# Nanobody mutations against a ribosomal subunit interface protein

The target is the ribosomal subunit interface protein from Phycisphaerae.

Target sequence: MKIQINYGDVEGSDALAARVTESVESAIGRFEDRVTRVEVHLRDDKQGRSGPDDNRCTMEARPAGEQPFVVEARHSDLYQAVHDCAAKLKRATTRYFERKEEV

Starting nanobody sequence: QWQLVESGGGLVQAGGSLRLSCTASGFAVSTNALGWYRQTAGNEREWVALIFRDGSTEYADSVKGRFTISRDNAKNTVYLQMNSLKPEDTAVYYCTAWVKQSPKTQTLYWGQGTPVTVSS

In silico complex, binder last:
């Protein structure tokens, strides 16, 4: 399973890369053989005015040989946005593979 | 063609020491963050140690004081010195790197893993 981070307008750092990796591995690492790629997109949406939830994290997971699915979370703290997004990824991926195994 | 090759794993008695090596190809260890993860059977991979581009290091609480990550830029190699090994340290150890592919994109690469068994 490959993990790719697209920083967008967010300043990248080694600490951020490590946190994203930990969050994704904790969320879906048990599906490593069945997911080929996770793409993480980070955005800082504080354009103009600061508001609640002005950081955005998007995660796209690619099951092997299947269409990708996408989850998103927003938070005023980027690290919390990553954490919340990974929690959504865990739920979506678990549900996806549970449906596959009902056959 | 980015590649990470681990070596140095094996069987060791509790209280013993091992030194793991991870040699990088296609990128410099001096300009990328590298780390070690481990995985026990049936569990998720867990973080062990990181070495950042500036040479600073971080460790998981479970290994702090026993394990040391270091690098040798001339050999393009990162090391994990594991001292005072416990049976709980038994795992497959993976070298990882966050390689910049562009100013805005990083990709996590994994080595093949090197198994470590600590017997009591």
């Amino acid at each position: 399973m490959k993990i790719q981070i697209n920083y967008g307008d967010v300043e990248g750092s080694d600490a951020l890369a490590a946190r994203v990796t930990e969050s994704v591995e904790s969320a879906i690492g048990r599906f490593e053989d069945r997911v080929t790629r996770v793409e993480v997109h980070l955005r800082d949406d504080k354009q103009g005015r600061s508001g609640p939830d002005d950081n955005r994290c998007t995660m796209e997971a690619r099951p092997a040989g299947e269409q990708p699915f996408v989850v998103e979370a927003r938070h005023s703290d980027l690290y919390q946005a990553v954490h919340d997004c990974a929690a959504k990824l865990k739920r979506a991926t678990t549900r996806y593979f549970e449906r596959k195994e009902e056959v | 063609q980015w590649q990470l090759v681990e070596s140095g794993g094996g069987l060791v008695q509790a209280g013993g020491s091992l030194r793991l090596s991870c040699t990088a190809s296609g990128f410099a260890v001096s300009t990328n963050a590298l780390g070690w993860y481990r995985q026990t059977a049936g569990n998720e991979r867990e973080w062990v140690a990181l070495i950042f581009r500036d040479g600073s290091t971080e460790y998981a609480d479970s290994v702090k004081g026993r394990f040391t990550i270091s690098r040798d830029n001339a050999k393009n190699t990162v090391y994990l010195q594991m001292n005072s090994l416990k049976p709980e340290d038994t795992a497959v150890y993976y070298c990882t790197a966050w390689v910049k592919q562009s100013p805005k994109t990083q990709t996590l690469y994994w080595g093949q893993g090197t198994p470590v068994t600590v017997s009591s």

All structures and binding effects here are computed, and only experiments could confirm them.

## Design 1

With phenylalanine in place of Trp98 and valine in place of Thr105, predicted affinity decreases relative to the starting nanobody, the initial reference. Both positions lie in the binder's CDR3 loop. Trp98 rests on target Ala17, Ala18 and Thr21, hydrogen bonding to Thr21 and the Ala17 backbone, while Thr105 hydrogen bonds to target Asn6. Neither new side chain can form such bonds, a possible cause, but the variant cannot be placed reliably on the target.

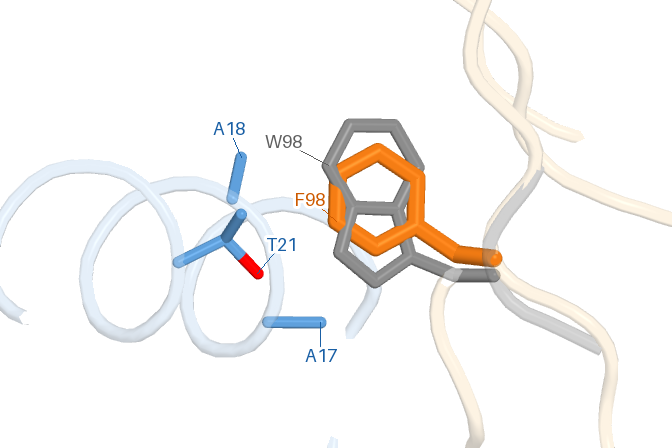
Phenylalanine in place of Trp98 near target Ala17, Ala18 and Thr21, with the old side chain gray, the new one orange and target residues blue. Only one of the repeated predictions is pictured each time, with dashes for its possible hydrogen bonds; only those that persist from model to model count as bonds in the text.

## Design 2

Tyrosine in place of Lys104, in CDR3, is predicted to impair binding. The lysine pairs backbone to backbone with target Tyr7, and both touches target Gly8 and hydrogen bonds to its backbone. A rigid ring may suit this target loop less than a flexible, charged chain, although the tyrosine's contacts are uncertain.

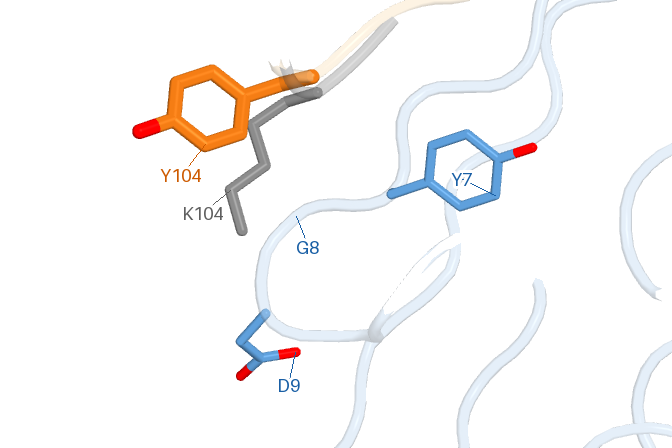
Tyrosine in place of Lys104, beside target Tyr7, Gly8 and Asp9.

## Design 3

With histidine in place of Lys104, predicted affinity decreases. No dependable complex emerges. Histidine is shorter than lysine and mostly neutral, so it may give up both the reach to target Gly8 and an attraction to the nearby acidic Asp9.

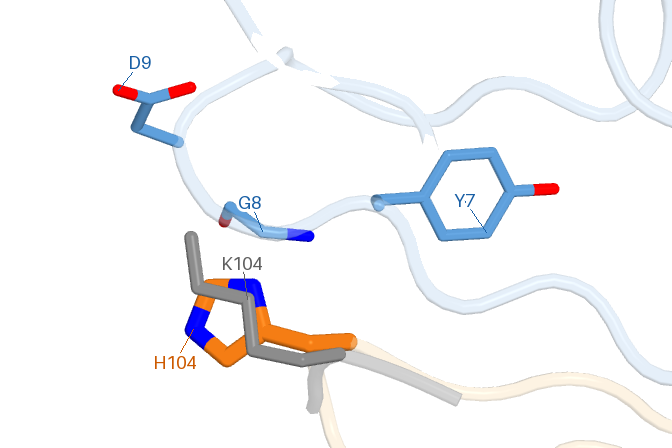
Histidine in place of Lys104, beside target Tyr7, Gly8 and Asp9.

## Design 4

Isoleucine in place of Trp98, with methionine in place of Leu108, is predicted to impair binding. In the reference, CDR3's Leu108 pairs with the backbone of target Ile3 and lies against target Ile3 and Thr21, bridging a strand and a helix. Methionine is more flexible, and isoleucine lacks tryptophan's broad ring and hydrogen bond donor. Either could matter, but the variant's placement is unresolved.

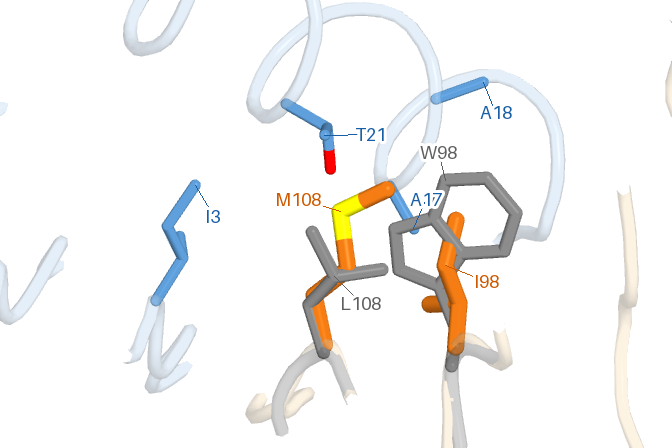
Isoleucine in place of Trp98 and methionine in place of Leu108, overlaid on the reference complex near target Ile3, Ala17, Ala18 and Thr21.

## Design 5

This design puts tyrosine in place of Phe52, serine in place of Arg53, isoleucine in place of Pro103 and asparagine in place of Lys104. Predicted affinity decreases. In the reference's CDR2, Phe52 touches target Asp14 and Arg53 forms a salt bridge with it, while Pro103 in CDR3 makes no lasting contact. Serine cannot supply the bridge, but without a trustworthy structure no single mutation can be blamed.

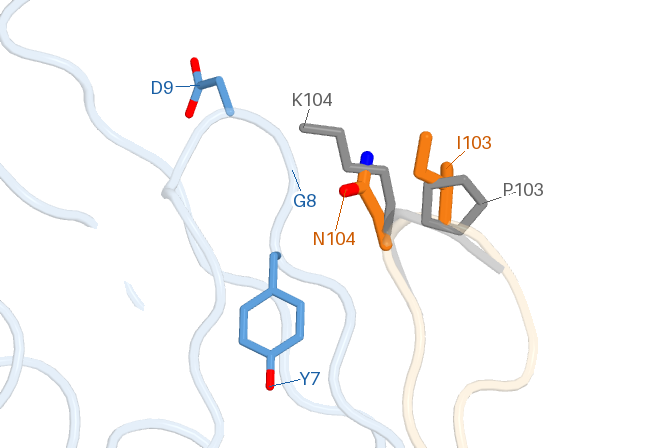
Asparagine in place of Lys104 and isoleucine in place of Pro103, near target Tyr7, Gly8 and Asp9.

## Design 6

Glycine in place of Phe52 is predicted to improve binding, and this design becomes the reference. Glycine gives up most of the ring's contact with target Asp14, but binder Leu50 now meets that residue. Binder Tyr37 also gains a hydrogen bond to the backbone of target Ala18, and binder Trp110 reaches target Thr21. The stiff ring may have kept the surrounding surface from settling against the helix.

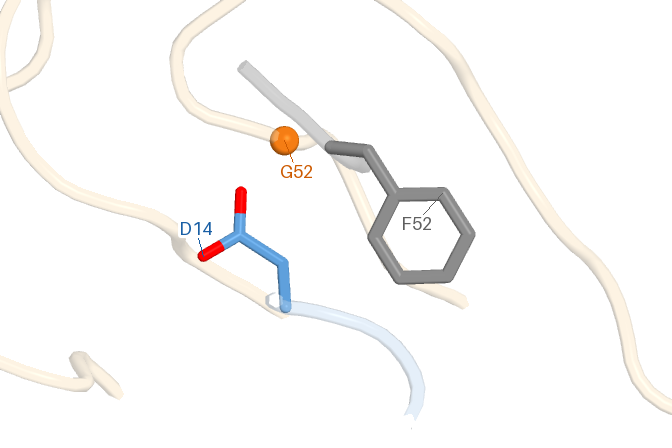
Glycine in place of Phe52, next to target Asp14.

## Design 7

Arginine in place of Lys104 and valine in place of Thr105 leave predicted affinity about the same, and neither is kept. Arginine retains the backbone pairing with target Tyr7, and the positive charge, but loses contact with Gly8. Valine still touches target Q4's position in the strand and trades the hydrogen bond to Asn6 for simple packing. Similar charge at one site and similar shape at the other may explain the tolerance.

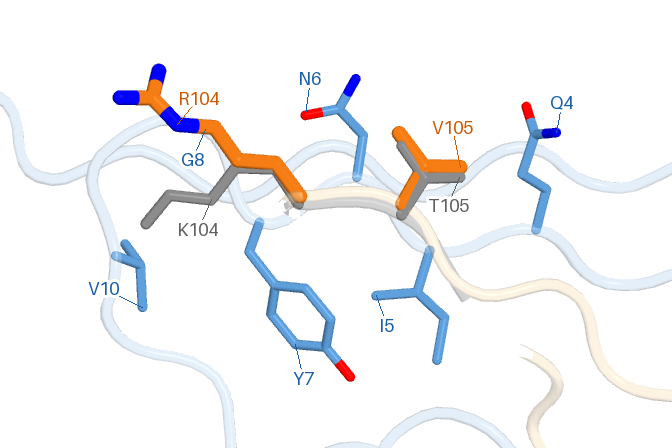
Arginine in place of Lys104 and valine in place of Thr105, along target Gln4 to Gly8 and Val10.

## Design 8

With leucine in place of both Trp98 and Thr105, predicted affinity is essentially unchanged, so the reference stands. Leu98 touches target Ala17 and Ala18 without tryptophan's hydrogen bonds, and Leu105 lies against target Lys2 and Gln4 without bonding to Asn6. The nanobody shifts: its Trp47, Arg53 and Glu58 gain packing with target Arg19, Asp14 and Ala15, respectively, while its Tyr37 and Glu44 lose contacts. The gains may offset the losses.

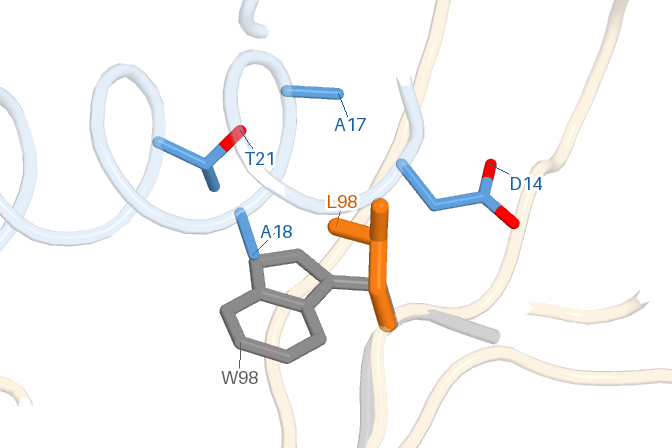
Leucine in place of Trp98 near target Asp14, Ala17, Ala18 and Thr21, with the old binder overlaid on the new arrangement.

## Design 9

Lysine in place of Arg53, together with valine in place of Lys104, is predicted to impair binding. Both positions keep their backbone hydrogen bonds, but the salt bridge to target Asp14 and the contact with target Gly8 disappear. Lysine is positive yet does not reproduce arginine's bridge, a reminder that ion pairs depend on geometry as well as charge.

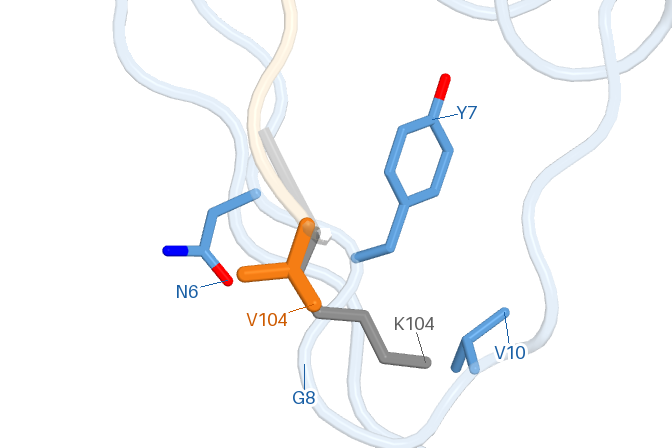
Valine in place of Lys104, near target Asn6, Tyr7, Gly8 and Val10.

## Design 10

With tyrosine in place of Trp98, predicted affinity decreases. Tyrosine still covers target Ala17, Ala18 and Thr21, but the hydrogen bonds there are gone, and binder Trp110 loses touch with target Thr21. An aromatic ring alone seems insufficient, perhaps because tyrosine's hydroxyl sits differently from tryptophan's ring NH.

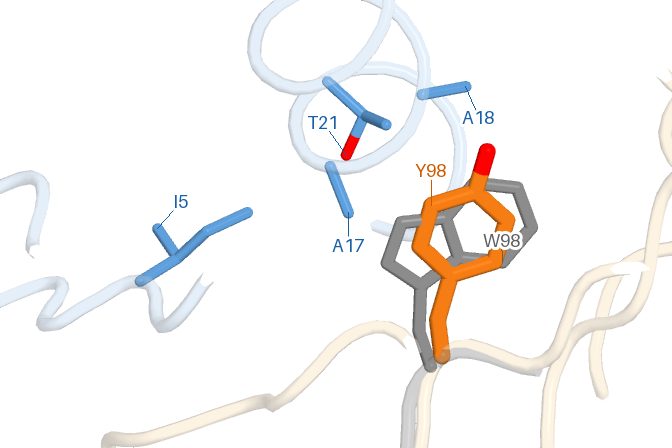
Tyrosine in place of Trp98, among target Ile5, Ala17, Ala18 and Thr21.

## Design 11

Here the binder has serine in place of Arg53, asparagine in place of Glu58, aspartate in place of Lys104 and lysine in place of Gln106. Predicted affinity decreases sharply. In the reference, CDR3's Gln106 pairs with the backbone of target Ile5 and hydrogen bonds to target Tyr7, while CDR2's Glu58 only grazes target Ala15. The new contacts cannot be assigned, but removing arginine at target Asp14 and adding a negative charge near target Asp9 are both plausible costs.

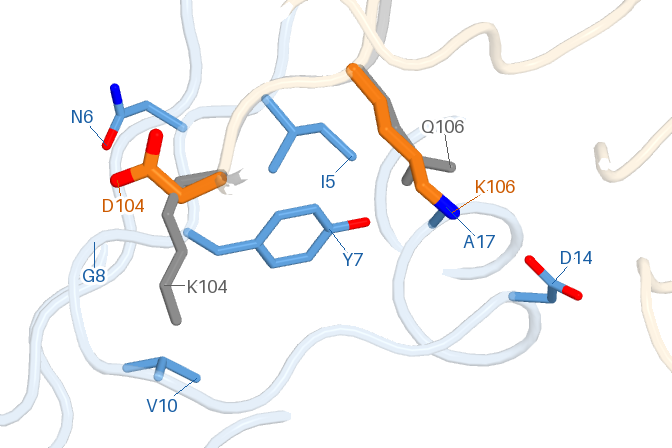
Lysine in place of Gln106 and aspartate in place of Lys104, with target Ile5 to Gly8, Val10, Asp14 and Ala17.

## Design 12

Combining serine in place of Arg53 with asparagine in place of Lys104 is predicted to impair binding. Serine keeps the backbone hydrogen bond to target Asp14 but forfeits the salt bridge. Asparagine stays paired with target Tyr7, leans against it and hydrogen bonds to the Gly8 backbone. These neutral contacts apparently do not compensate for the lost positive charges.

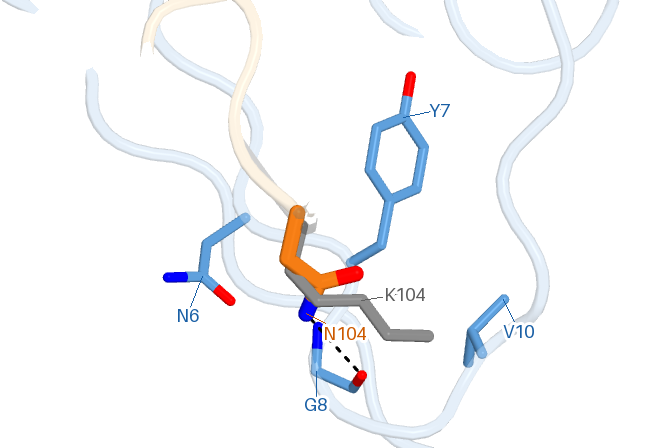
Asparagine in place of Lys104, near target Asn6, Tyr7, Gly8 and Val10.

## Design 13

Serine in place of Thr107, in CDR3, makes little difference to predicted affinity and is not adopted. Either residue only brushes target Ile3 and Gln4, so threonine's extra methyl group probably contributes little.

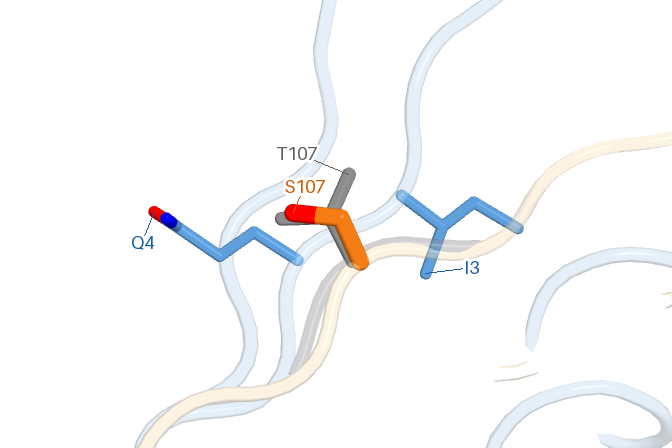
Serine in place of Thr107, beside target Ile3 and Gln4.

## Design 14

This design has methionine in place of Gly52, leucine in place of both Glu58 and Trp98, and valine in place of Gln106. Predicted affinity increases, making it the reference. Methionine reaches target Asp14 and Ala15, where glycine offered almost nothing. Valine keeps the backbone pairing with target Ile5 and the packing against Tyr7, without glutamine's hydrogen bond. Leu98 retains only packing against target Ala17 and Ala18, and Leu58 has no stable contact.

Binder Tyr37 and Leu50 also change partners, to target Glu25 and Ala18. Better nonpolar fit may outweigh the lost hydrogen bonds, but no mutation can be credited alone.

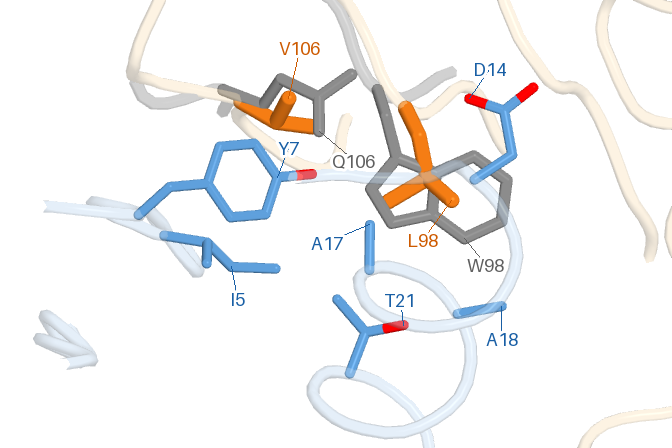
Valine in place of Gln106 and leucine in place of Trp98, with target Ile5, Tyr7, Asp14, Ala17, Ala18 and Thr21.

## Design 15

Methionine in place of Ala33, with tryptophan in place of Leu98, is predicted to improve binding, and both enter the reference. In CDR1, alanine touched only target Asp14, whereas methionine extends to Ala17 and Ala18, the patch Leu98 had covered. Tryptophan now contacts and hydrogen bonds to target Thr21. Although binder Tyr37, Leu50 and Met52 each lose some packing, the pair seems to cover the helix more effectively.

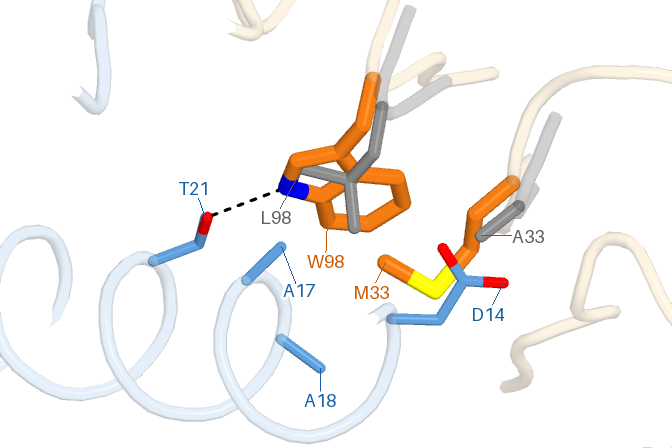
Tryptophan in place of Leu98 and methionine in place of Ala33, facing target Asp14, Ala17, Ala18 and Thr21.

## Design 16

With alanine in place of Val106, predicted affinity decreases steeply. The backbone bond to target Ile5 survives, but side-chain packing against Ile5 and Tyr7 vanishes, and binder Thr105 loses its packing with target Gln4. New contacts from binder Tyr37 and Trp98 do not make up the loss. Alanine is probably too small to fill this hydrophobic space.

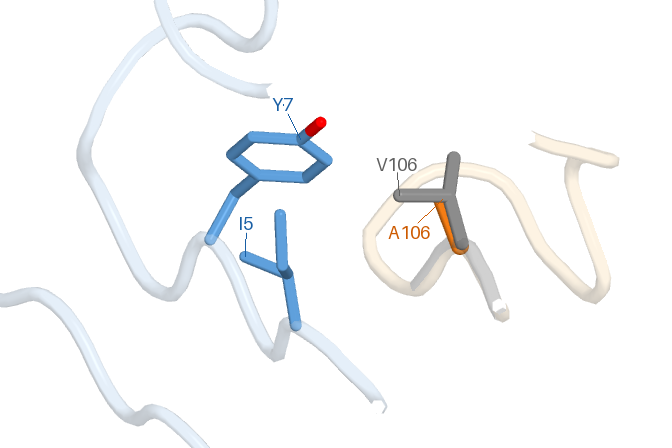
Alanine in place of Val106, beside target Ile5 and Tyr7.

## Design 17

Valine in place of Lys104, this time alone, is predicted to impair binding. Backbone pairing with target Tyr7 persists, while the packing and hydrogen bond at target Gly8 are lost. Since the arginine in design 7 also loses Gly8 without an evident penalty, length and positive charge may matter more than that particular contact.

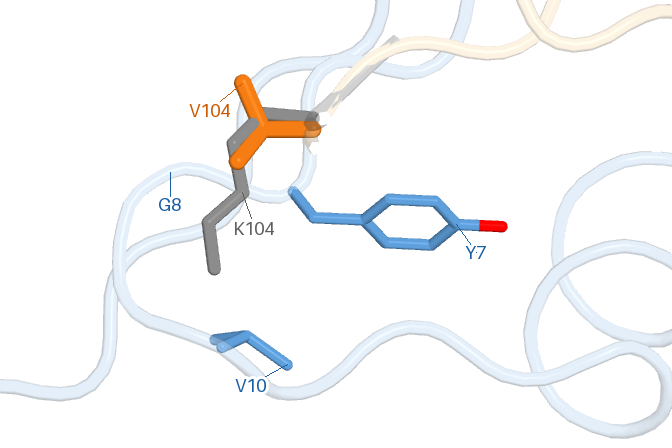
Valine in place of Lys104, near target Tyr7, Gly8 and Val10.

## Design 18

With asparagine in place of Met52 and tryptophan in place of Thr107, predicted affinity decreases. Asparagine still touches target Asp14, tryptophan spreads over target Lys2, Ile3, Gln4 and Arg37, and binder Leu108 gains target Thr21. However, binder Met33, Arg53 and Val106 lose packing with target Ala17, Asp14 and Ile5, respectively. Added contact in one area may come at the expense of fit elsewhere, though either mutation could be responsible.

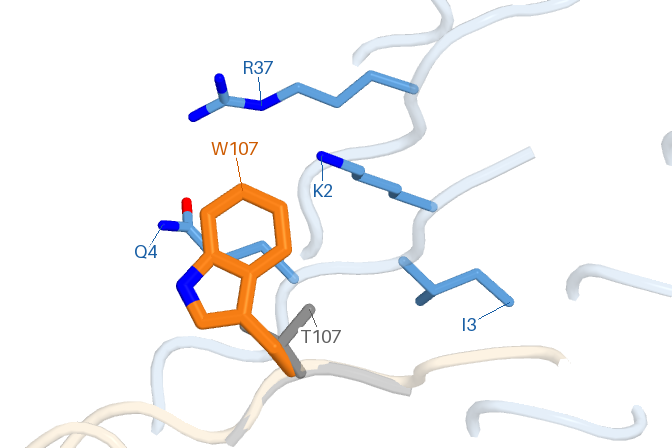
Tryptophan in place of Thr107, with target Lys2, Ile3, Gln4 and Arg37.

## Design 19

Valine in place of Leu108 is predicted to improve binding and is kept. Valine preserves the backbone pairing and packing with target Ile3 and adds contact with target Thr21, although binder Val106 loses its packing against target Ile5. Compact, beta-branched valine favors an extended backbone, which may suit a residue paired with a strand and tucked beside a helix.

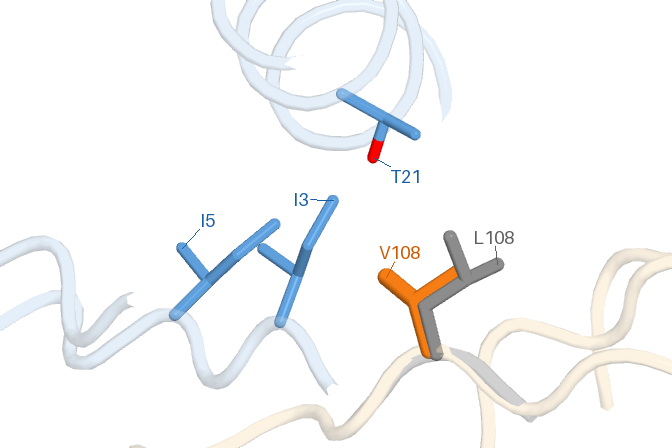
Valine in place of Leu108, among target Ile3, Ile5 and Thr21.

## What the predictions favor

Design 19 is the best overall, with a confidently modelled interface and far better predicted binding than the start. It carries methionine in place of both Ala33 and Phe52, leucine in place of Glu58, and valine in place of both Gln106 and Leu108.

Final nanobody sequence: QWQLVESGGGLVQAGGSLRLSCTASGFAVSTNMLGWYRQTAGNEREWVALIMRDGSTLYADSVKGRFTISRDNAKNTVYLQMNSLKPEDTAVYYCTAWVKQSPKTVTVYWGQGTPVTVSS

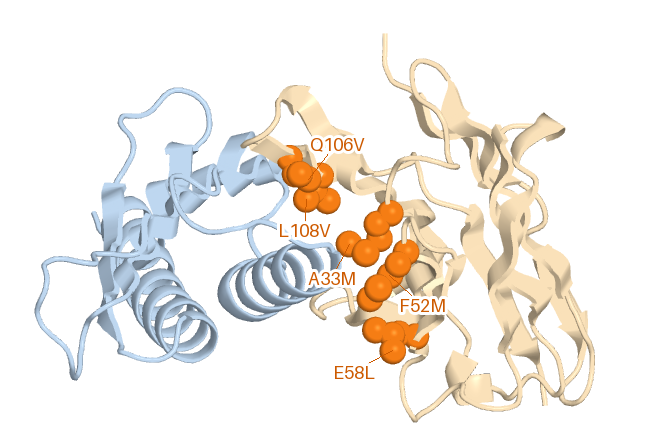
The final complex, with the target pale blue, the binder pale orange and side chains that differ from the start as orange spheres.

The predictions favor a CDR3 whose positions 104, 106 and 108 pair with the backbone of target Tyr7, Ile5 and Ile3. Position 104 does best with a long, positive side chain, 106 with enough bulk to reach target Tyr7, and 108 with compact valine.

Against the target helix, they favor tryptophan at 98 bonding to target Thr21, although leucine is tolerated in some combinations. Around target Asp14, the best design offers Arg53 for the salt bridge and flexible methionines at 33 and 52, neither tested alone. The framework extends the interface, with Arg45 forming a salt bridge to target Glu32 and Trp110 lying on target Thr21 and Glu25.

The predictions argue against phenylalanine at 52, tyrosine at 98, aromatic or short side chains at 104, alanine at 106, and combinations that give up the salt bridge to target Asp14.